# Shaping a minibinder against an Erwinia Hcp protein

The target is an Hcp family type VI secretion system effector from Erwinia, possibly one domain of it: MSTDIFLKIDGVTGESRDARHQGWIQIESFSWGATQPSGMETGSGGGSGKVIYRDLTVNAFIDKATSGLVRYVSNGKHINSVQLSSCKAGGEQLEFFRITLKQVMVTDVIFNGASEQDLFGVTYCFRAAEVSNHYFEQTQEGSRGAEFSSGWNIKENREI

The starting design is a 64-residue minibinder: MSHYFLGPGRILYLYDDDTDRFYYFDDGRFYRIRDPREVRRVRRELRRIYRRFPAHPPARLWDQ

Computed backbone of the complex, before any changes:
């Protein structure tokens, strides 16, 4: 099964011509996660520590969005929303996974180029005050099924 | 930390840096890749990606 990964950044336009993701940024790979530093090794406290959400890191090829992200990393202003969408490639383009970040800082724009390369790469990193994720099942018929989600206010350390 | 990437045929893979394990996505689930030949192949693909995008590489990717 083929997959496409798209990134939408409020106020920044990419080059995707995908029918459901026009103007989004096509993503080659990403990393994301959360860790609860909790204490099999600490005998005290009795509970978990504060959760650590890692920055969303995406790898893409340079496109017209890149200069906008350079501006945000330079000025430190917040972006309202950043959304990563993973979809099945092909006619229906069913989304199966979504990450949404709110009140977002661009923490890195890192260029990766060498002579003789066909396209230059870039890495973007995002830190958010609030995250959510959605997983969408497929039915046996290949249509959209049940939705499962969670949300966290990282700044306030509470469930949304 | 989880690293999501596209391999040949745009198959979605997951690398868990904490366990040094690879998974492939199919039919709504991630399945662990246990065949050593396939693990080596997919590791080569991830290494190729991080040679192209060297920022923030998985810590254990180059240990094997």
């Amino acid at each position: 099964m083929s997959t496409d990964i798209f990134l939408k950044i409020d106020g920044v336009t990419g080059e995707s011509r995908d029918a459901r993701h026009q103007g989004w940024i096509q993503i080659e790979s990403f990393s994301w996660g959360a860790t609860q530093p909790s204490g099999m090794e600490t005998g005290s406290g009795g509970g978990s520590g504060k959760v650590i959400y890692r920055d969303l890191t995406v790898n893409a090829f340079i496109d017209k969005a890149t200069s906008g992200l350079v501006r945000y990393v330079s000025n430190g202003k917040h972006i309202n929303s950043v959304q990563l969408s993973s979809c099945k490639a092909g006619g229906e383009q069913l989304e199966f996974f979504r990450i949404t970040l709110k009140q977002v800082m661009v923490t890195d724009v890192i260029f990766n180029g060498a002579s003789e390369q066909d396209l230059f790469g870039v890495t973007y990193c995002f830190r958010a005050a609030e995250v959510s994720n959605h997983y969408f099942e497929q039915t046996q018929e290949g249509s959209r099924g049940a939705e499962f989600s969670s949300g966290w206010n990282i700044k306030e350390n509470r469930e949304i | 930390m989880s690293h999501y990437f596209l391999g040949p045929g745009r198959i979605l893979y997951l690398y868990d840096d904490d366990t040094d394990r690879f998974y492939y996505f199919d039919d709504g689930r991630f399945y662990r890749i246990r065949d050593p030949r396939e693990v080596r192949r997919v590791r080569r693909e991830l290494r190729r990606i991080y040679r192209r995008f060297p920022a923030h590489p998985p810590a254990r990717l180059w240990d094997q």

The site consists mostly of β-strands. The binder's first strand pairs with the backbone of target F30 and W32, while its second pairs with target T3, near the N-terminus. Binder loop 53–56, which follows a helix, lies across a target sheet that includes N59, F61, I110 and T123.

All structures and binding changes here are computed, and none is confirmed by measurement. Each step swaps binder residues in the best design so far.

## The strands and the helix

Step 1. Binder L6 rests against target T3 and I5, and binder F25 against target F96. What do L6F and F25Y do together?

Result: The predicted effect is strongly negative, and the starting design stays. The variant has no reliable bound position. A bulky ring at 6 or an added hydroxyl at 25 may fit poorly, but the two cannot be separated.

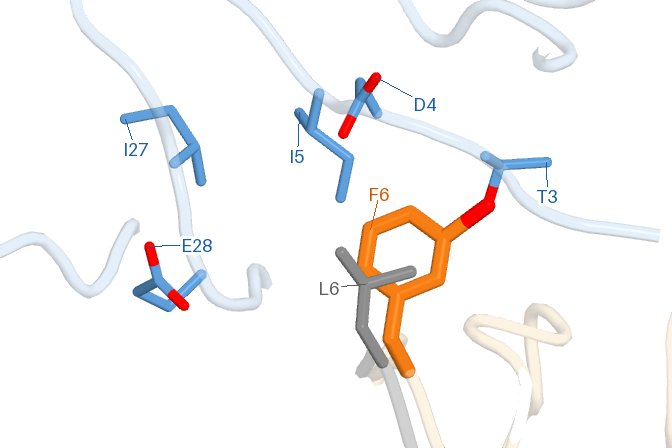
L6F near target T3, D4, I5, I27 and E28, with the old side chain gray, the new one orange and target residues blue. Here and below, any dashes link polar atoms that lie close in one sampled model; some don't hold up in repeat predictions, and the text doesn't count them.

Step 2. In the binder's helix, I49 only grazes target S29. What happens with I49V?

Result: Predicted affinity is higher, and V49 is carried forward. The smaller valine still just grazes S29, while binder H56 loosens its contact with target C125. These contacts do not explain the gain.

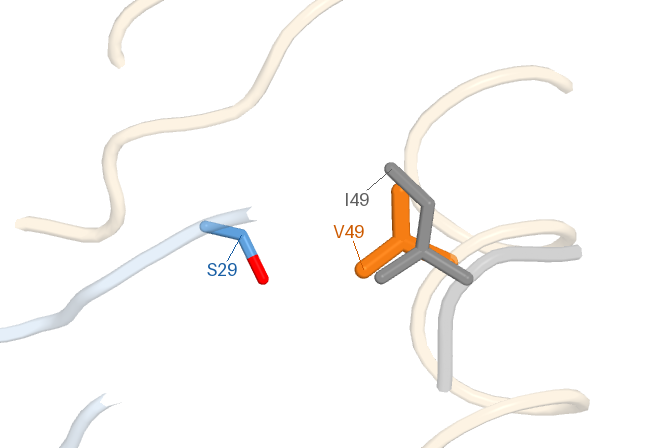
I49V beside target S29.

Step 3. How does L6E fare, putting a carboxylate where binder leucine meets target T3 and I5?

Result: The swap is predicted to be severely damaging and is dropped. No dependable binding arrangement emerges. Burying a charge beside nonpolar I5 probably costs hydration without offering a compensating partner.

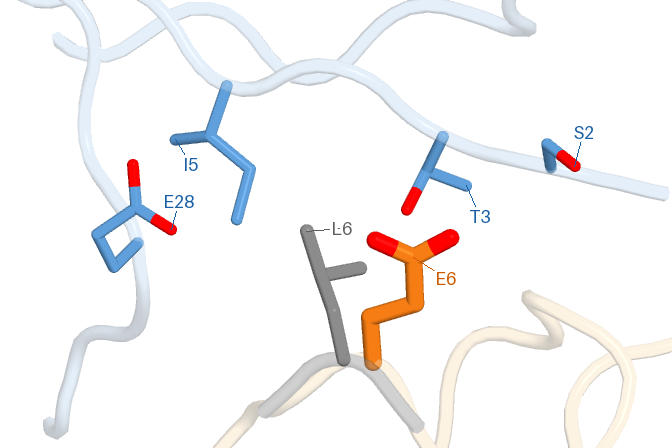
L6E near target S2, T3, I5 and E28.

## The loop over the sheet and its supporting strands

Step 4. Binder H56 lightly brushes target T57, D108, I110, T123 and C125. What does H56V change?

Result: It is predicted to be tolerated, with no clear gain, so H56 stays. Valine settles against target T57, and binder H3 gains a hydrogen bond to target S31. Valine may be too short to cover the rest of the patch.

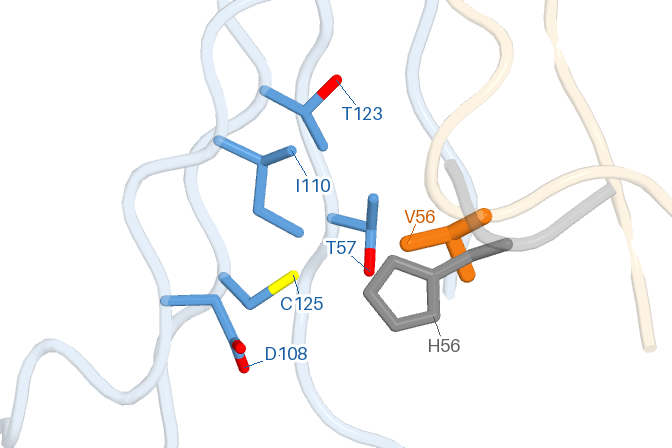
H56V facing target T57, D108, I110, T123 and C125.

Step 5. Binder H3 lies against target S31, and binder H56 sits loosely over the patch around target I110. What follows from H3F with H56F?

Result: The pair is computed to be favorable, and both swaps are kept. F3 retains the S31 contact, and F56 presses against target D108, I110, T123 and C125, although binder M1 loses its packing with target W32. Fuller coverage by the larger, nonpolar ring at 56 is a plausible reason, but this step does not isolate it.

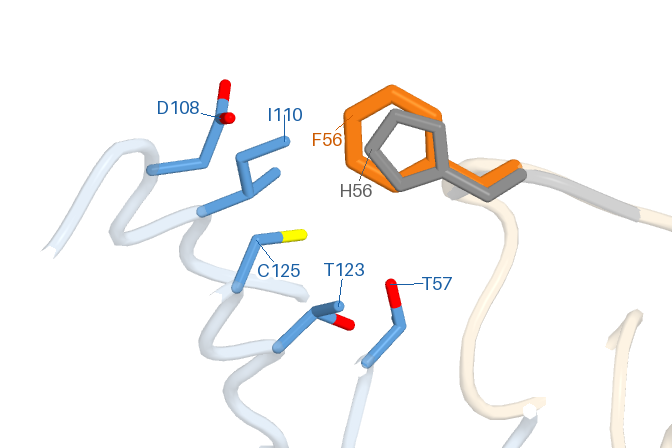
H56F facing target T57, D108, I110, T123 and C125.

Step 6. Binder F25 touches target M1 and F96, while binder F53 spans target E28, N59, A60, F61 and G121. What is the effect of F25H with F53I?

Result: Predicted affinity is far lower, and neither swap is kept. The binder can no longer be placed with confidence. Histidine adds polarity at a nonpolar contact and isoleucine lacks a broad, flat face, so either could be responsible.

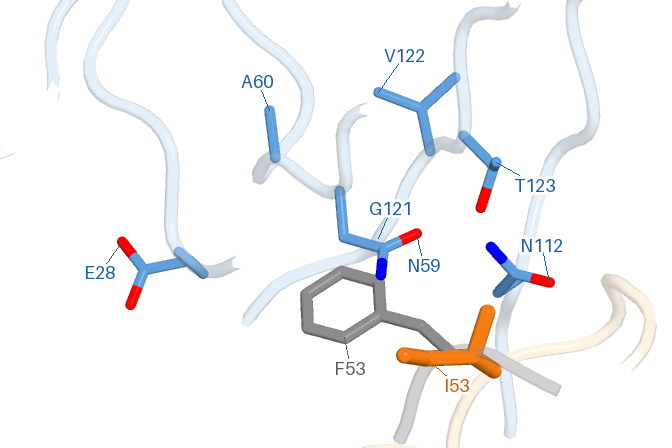
F53I laid onto the earlier design's pose, near target E28, N59, A60 and G121.

## The paired strands

Step 7. Binder Y4 meets target F30 through both side-chain packing and a backbone hydrogen bond, and binder D27 skims target M1. How do Y4M and D27T fare?

Result: The predicted effect is negative, so both are discarded. M4 keeps both kinds of contact with F30, and T27 still skims target M1. The contacts leave the loss unexplained, though flexible methionine may fit F30 less well than a ring does.

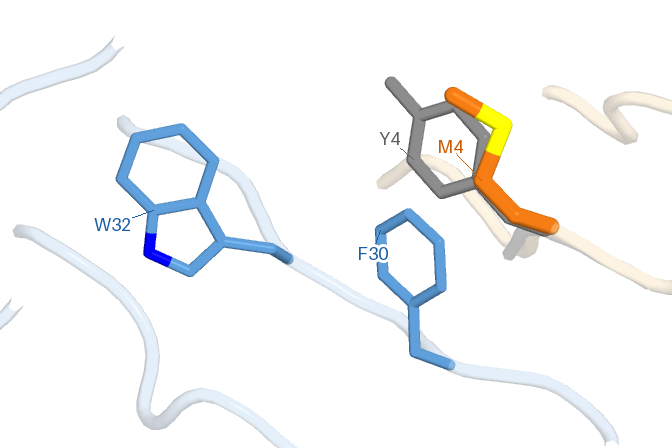
Y4M beside target F30 and W32.

Step 8. Binder F3 contacts target S31, and binder I11 contacts target M1. What comes of F3H with I11T?

Result: Predicted affinity is about the same, and the best design so far stands. H3 still lies against S31, T11 scarcely reaches target M1, and binder M1 regains its contact with target W32. Unless these effects offset one another, this suggests that F56 supplies most of the gain in step 5.

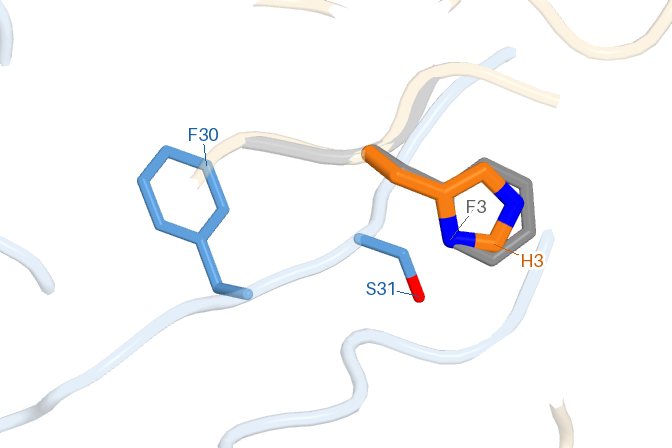
F3H beside target F30 and S31.

Step 9. Binder Y4 pairs with and leans on target F30. Binder R10 touches target S2, hydrogen-bonds to the target T3 backbone through both backbone and side chain, and forms a salt bridge with target D4. What do Y4F and R10Y do?

Result: This pair is computed to be highly unfavorable and is dropped. F4 preserves the F30 contacts. Y10 keeps the S2 contact and backbone pairing but loses the salt bridge and side-chain hydrogen bond. Losing those arginine interactions is the likelier cause, although Y4F may contribute.

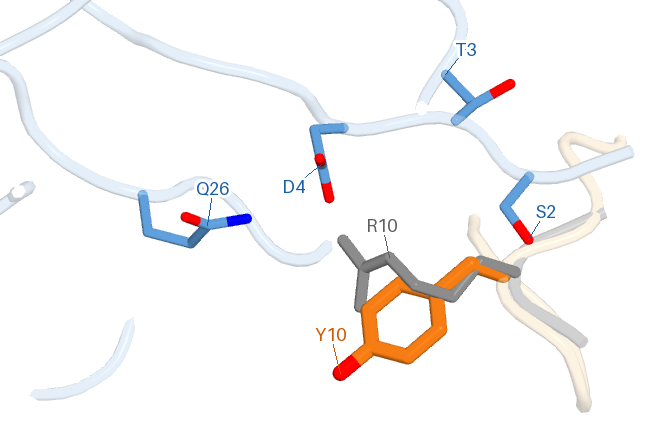
R10Y near target S2, T3, D4 and Q26.

Step 10. Farther along the second strand, binder L14 makes no lasting contact with the target. What does L14Q do?

Result: The swap is predicted to be advantageous and joins the best design so far. Q14 makes no lasting contact either, so the interface offers no explanation. A polar side chain here might act indirectly through the binder's own structure.

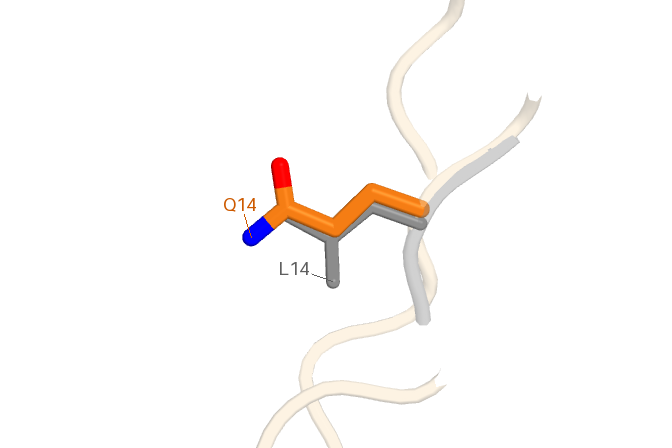
L14Q, with no target residue close enough to be drawn.

Step 11. Binder I11 rests against target M1. What happens when I11T is made alone?

Result: The predicted effect is neutral, and I11 remains. As in step 8, threonine hardly reaches target M1, which suggests that this packing contributes little.

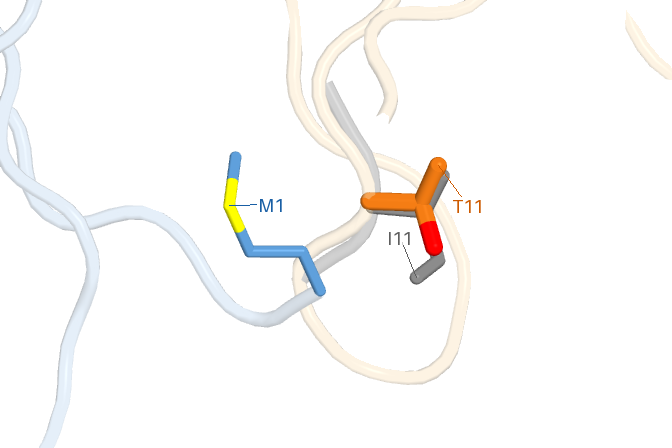
I11T beside target M1.

## The aromatic contacts and their surroundings

Step 12. Binder F53 covers target E28, N59, A60, F61 and G121, and binder F56 covers target D108, I110, T123 and C125. How does F53Y with F56N compare?

Result: Predicted affinity is lower, so both phenylalanines stay. Y53 trades target F61 for V122, while N56 only brushes target T57 and C125. Uncovering the patch beneath 56 probably matters, but the shift at 53 may also cost something.

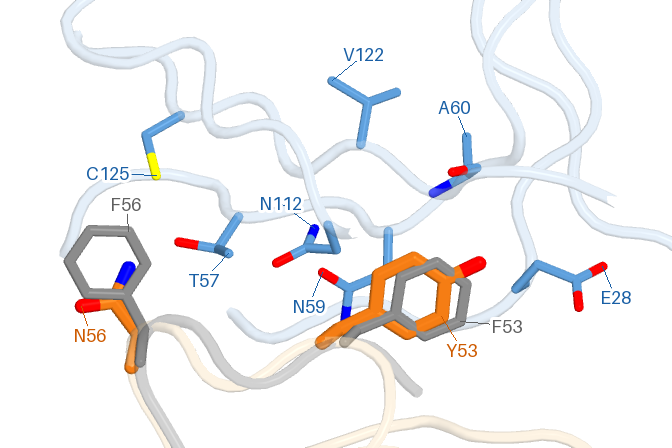
F53Y and F56N near target E28, T57, N59, A60, N112, V122 and C125.

Step 13. Binder Y24, in the third strand, has no persistent target partner. What happens when Y24A removes its ring?

Result: The swap is predicted to be tolerated but is not adopted. A24 also lacks a partner, consistent with a side chain that lies outside the interface.

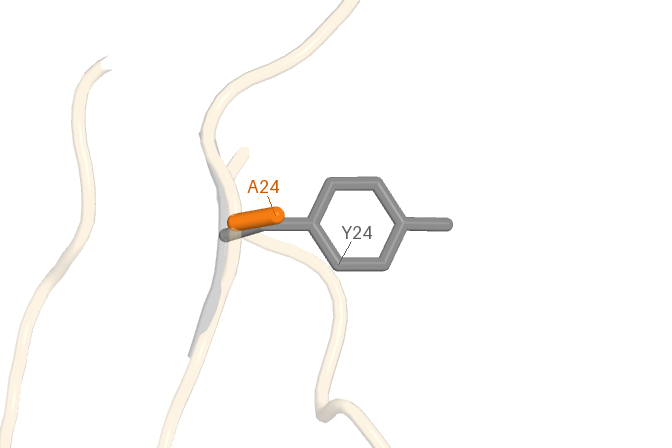
Y24A, with no target residue near enough to show.

Step 14. Binder F3 lies against target S31. What is the effect of F3N?

Result: It is computed to be unfavorable, and F3 is retained. Asparagine makes only glancing contact with target F30 and S31. Since phenylalanine and histidine both sit against S31, a flat ring probably serves better here than a small amide.

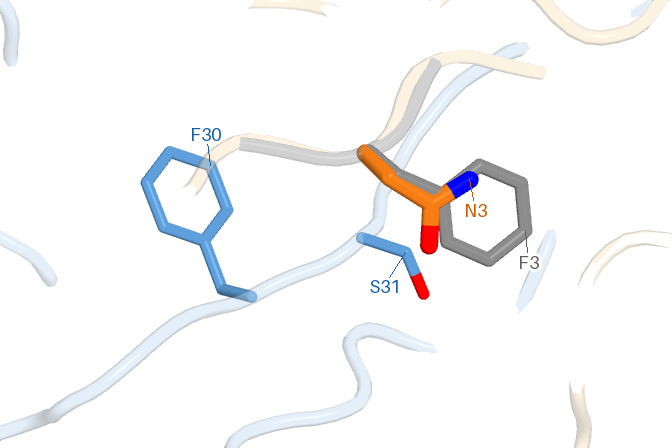
F3N beside target F30 and S31.

## The periphery and the middle of the loop

Step 15. Binder Y15 has no sustained contact with the target. How does Y15F, which removes its hydroxyl, fare?

Result: Predicted affinity is essentially unchanged, and Y15 stays. F15 does not engage the target either, so the hydroxyl seems unimportant to the modelled interface.

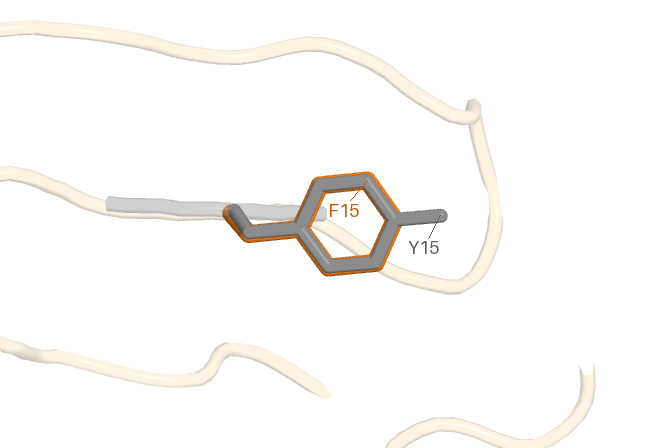
Y15F, with no target residue close enough to appear.

Step 16. Binder R60 sits in a loop without a regular target partner. What does removing its charge through R60N do?

Result: The computed effect is negligible, and the swap is not kept. N60 likewise has no partner. Unlike binder R10, this arginine has no salt bridge to the target to lose, which may explain the tolerance.

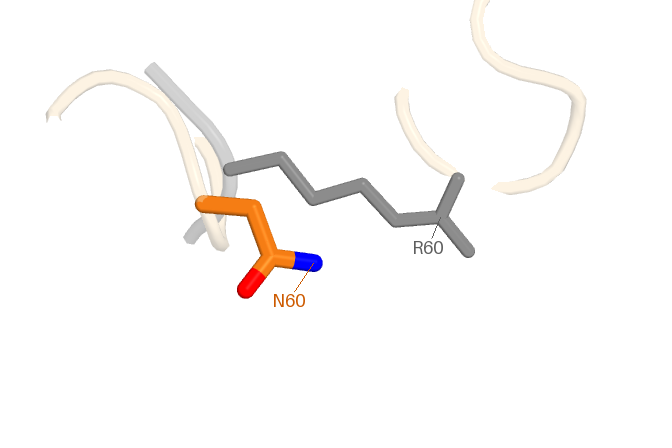
R60N, with no target residue within drawing range.

Step 17. Binder D26 makes no consistent target contact, while binder A55 nestles against target I110 and T123. What follows from D26N with A55L?

Result: The pair is predicted to be damaging and is rejected. N26 grazes target M1. L55 keeps I110 but loses T123, and neighboring binder F56 loses its packing with target D108 and I110. The larger leucine may prop the loop away from the sheet, though D26N cannot be excluded.

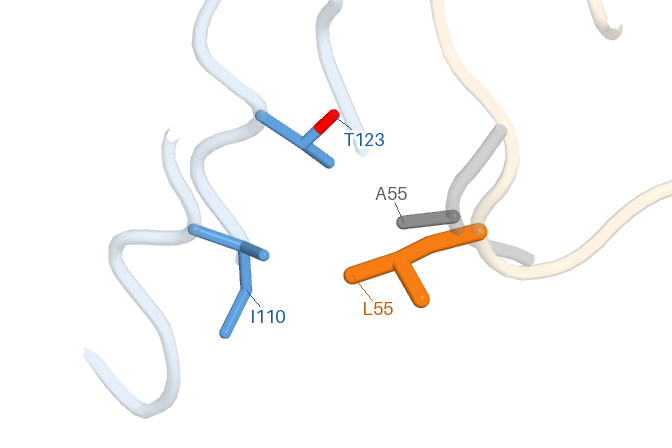
A55L beside target I110 and T123.

## The whole interface

The best design overall carries H3F, L14Q, I49V and H56F: MSFYFLGPGRILYQYDDDTDRFYYFDDGRFYRIRDPREVRRVRRELRRVYRRFPAFPPARLWDQ

Its predicted affinity is far higher than that of the starting design, and its interface is modelled with confidence.

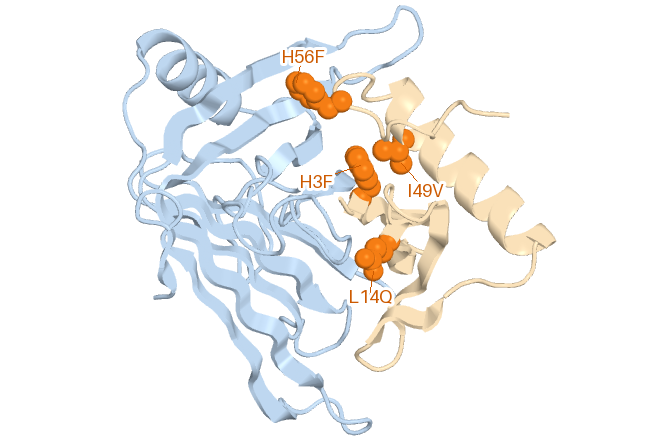
The final complex, with the target pale blue, the binder pale orange and side chains that differ from the start as orange spheres.

The predictions favor a binder that pairs its backbone with target T3, F30 and W32. Along those binder strands, they favor rings at 3 and probably 4, leucine at 6 against target I5, and arginine at 10 opposite target D4. Binder L12 and F25 supply nonpolar contact with target F96.

Over the sheet, the favored binder pattern is a small A55 between broad F53 and F56 rings, with R52 hydrogen-bonding to target Q117 and the L119 backbone. The loop preferences rest mostly on paired swaps, and binder L12 and R52 are untested. Binder V49 and Q14 are also favored, for reasons the contacts do not reveal.

The predictions argue most directly against a negative charge at binder position 6 and asparagine at 3. More tentatively, they discourage losing the salt bridge at 10, adding bulk at 6 or 55, and replacing the phenylalanines at 25, 53 or 56.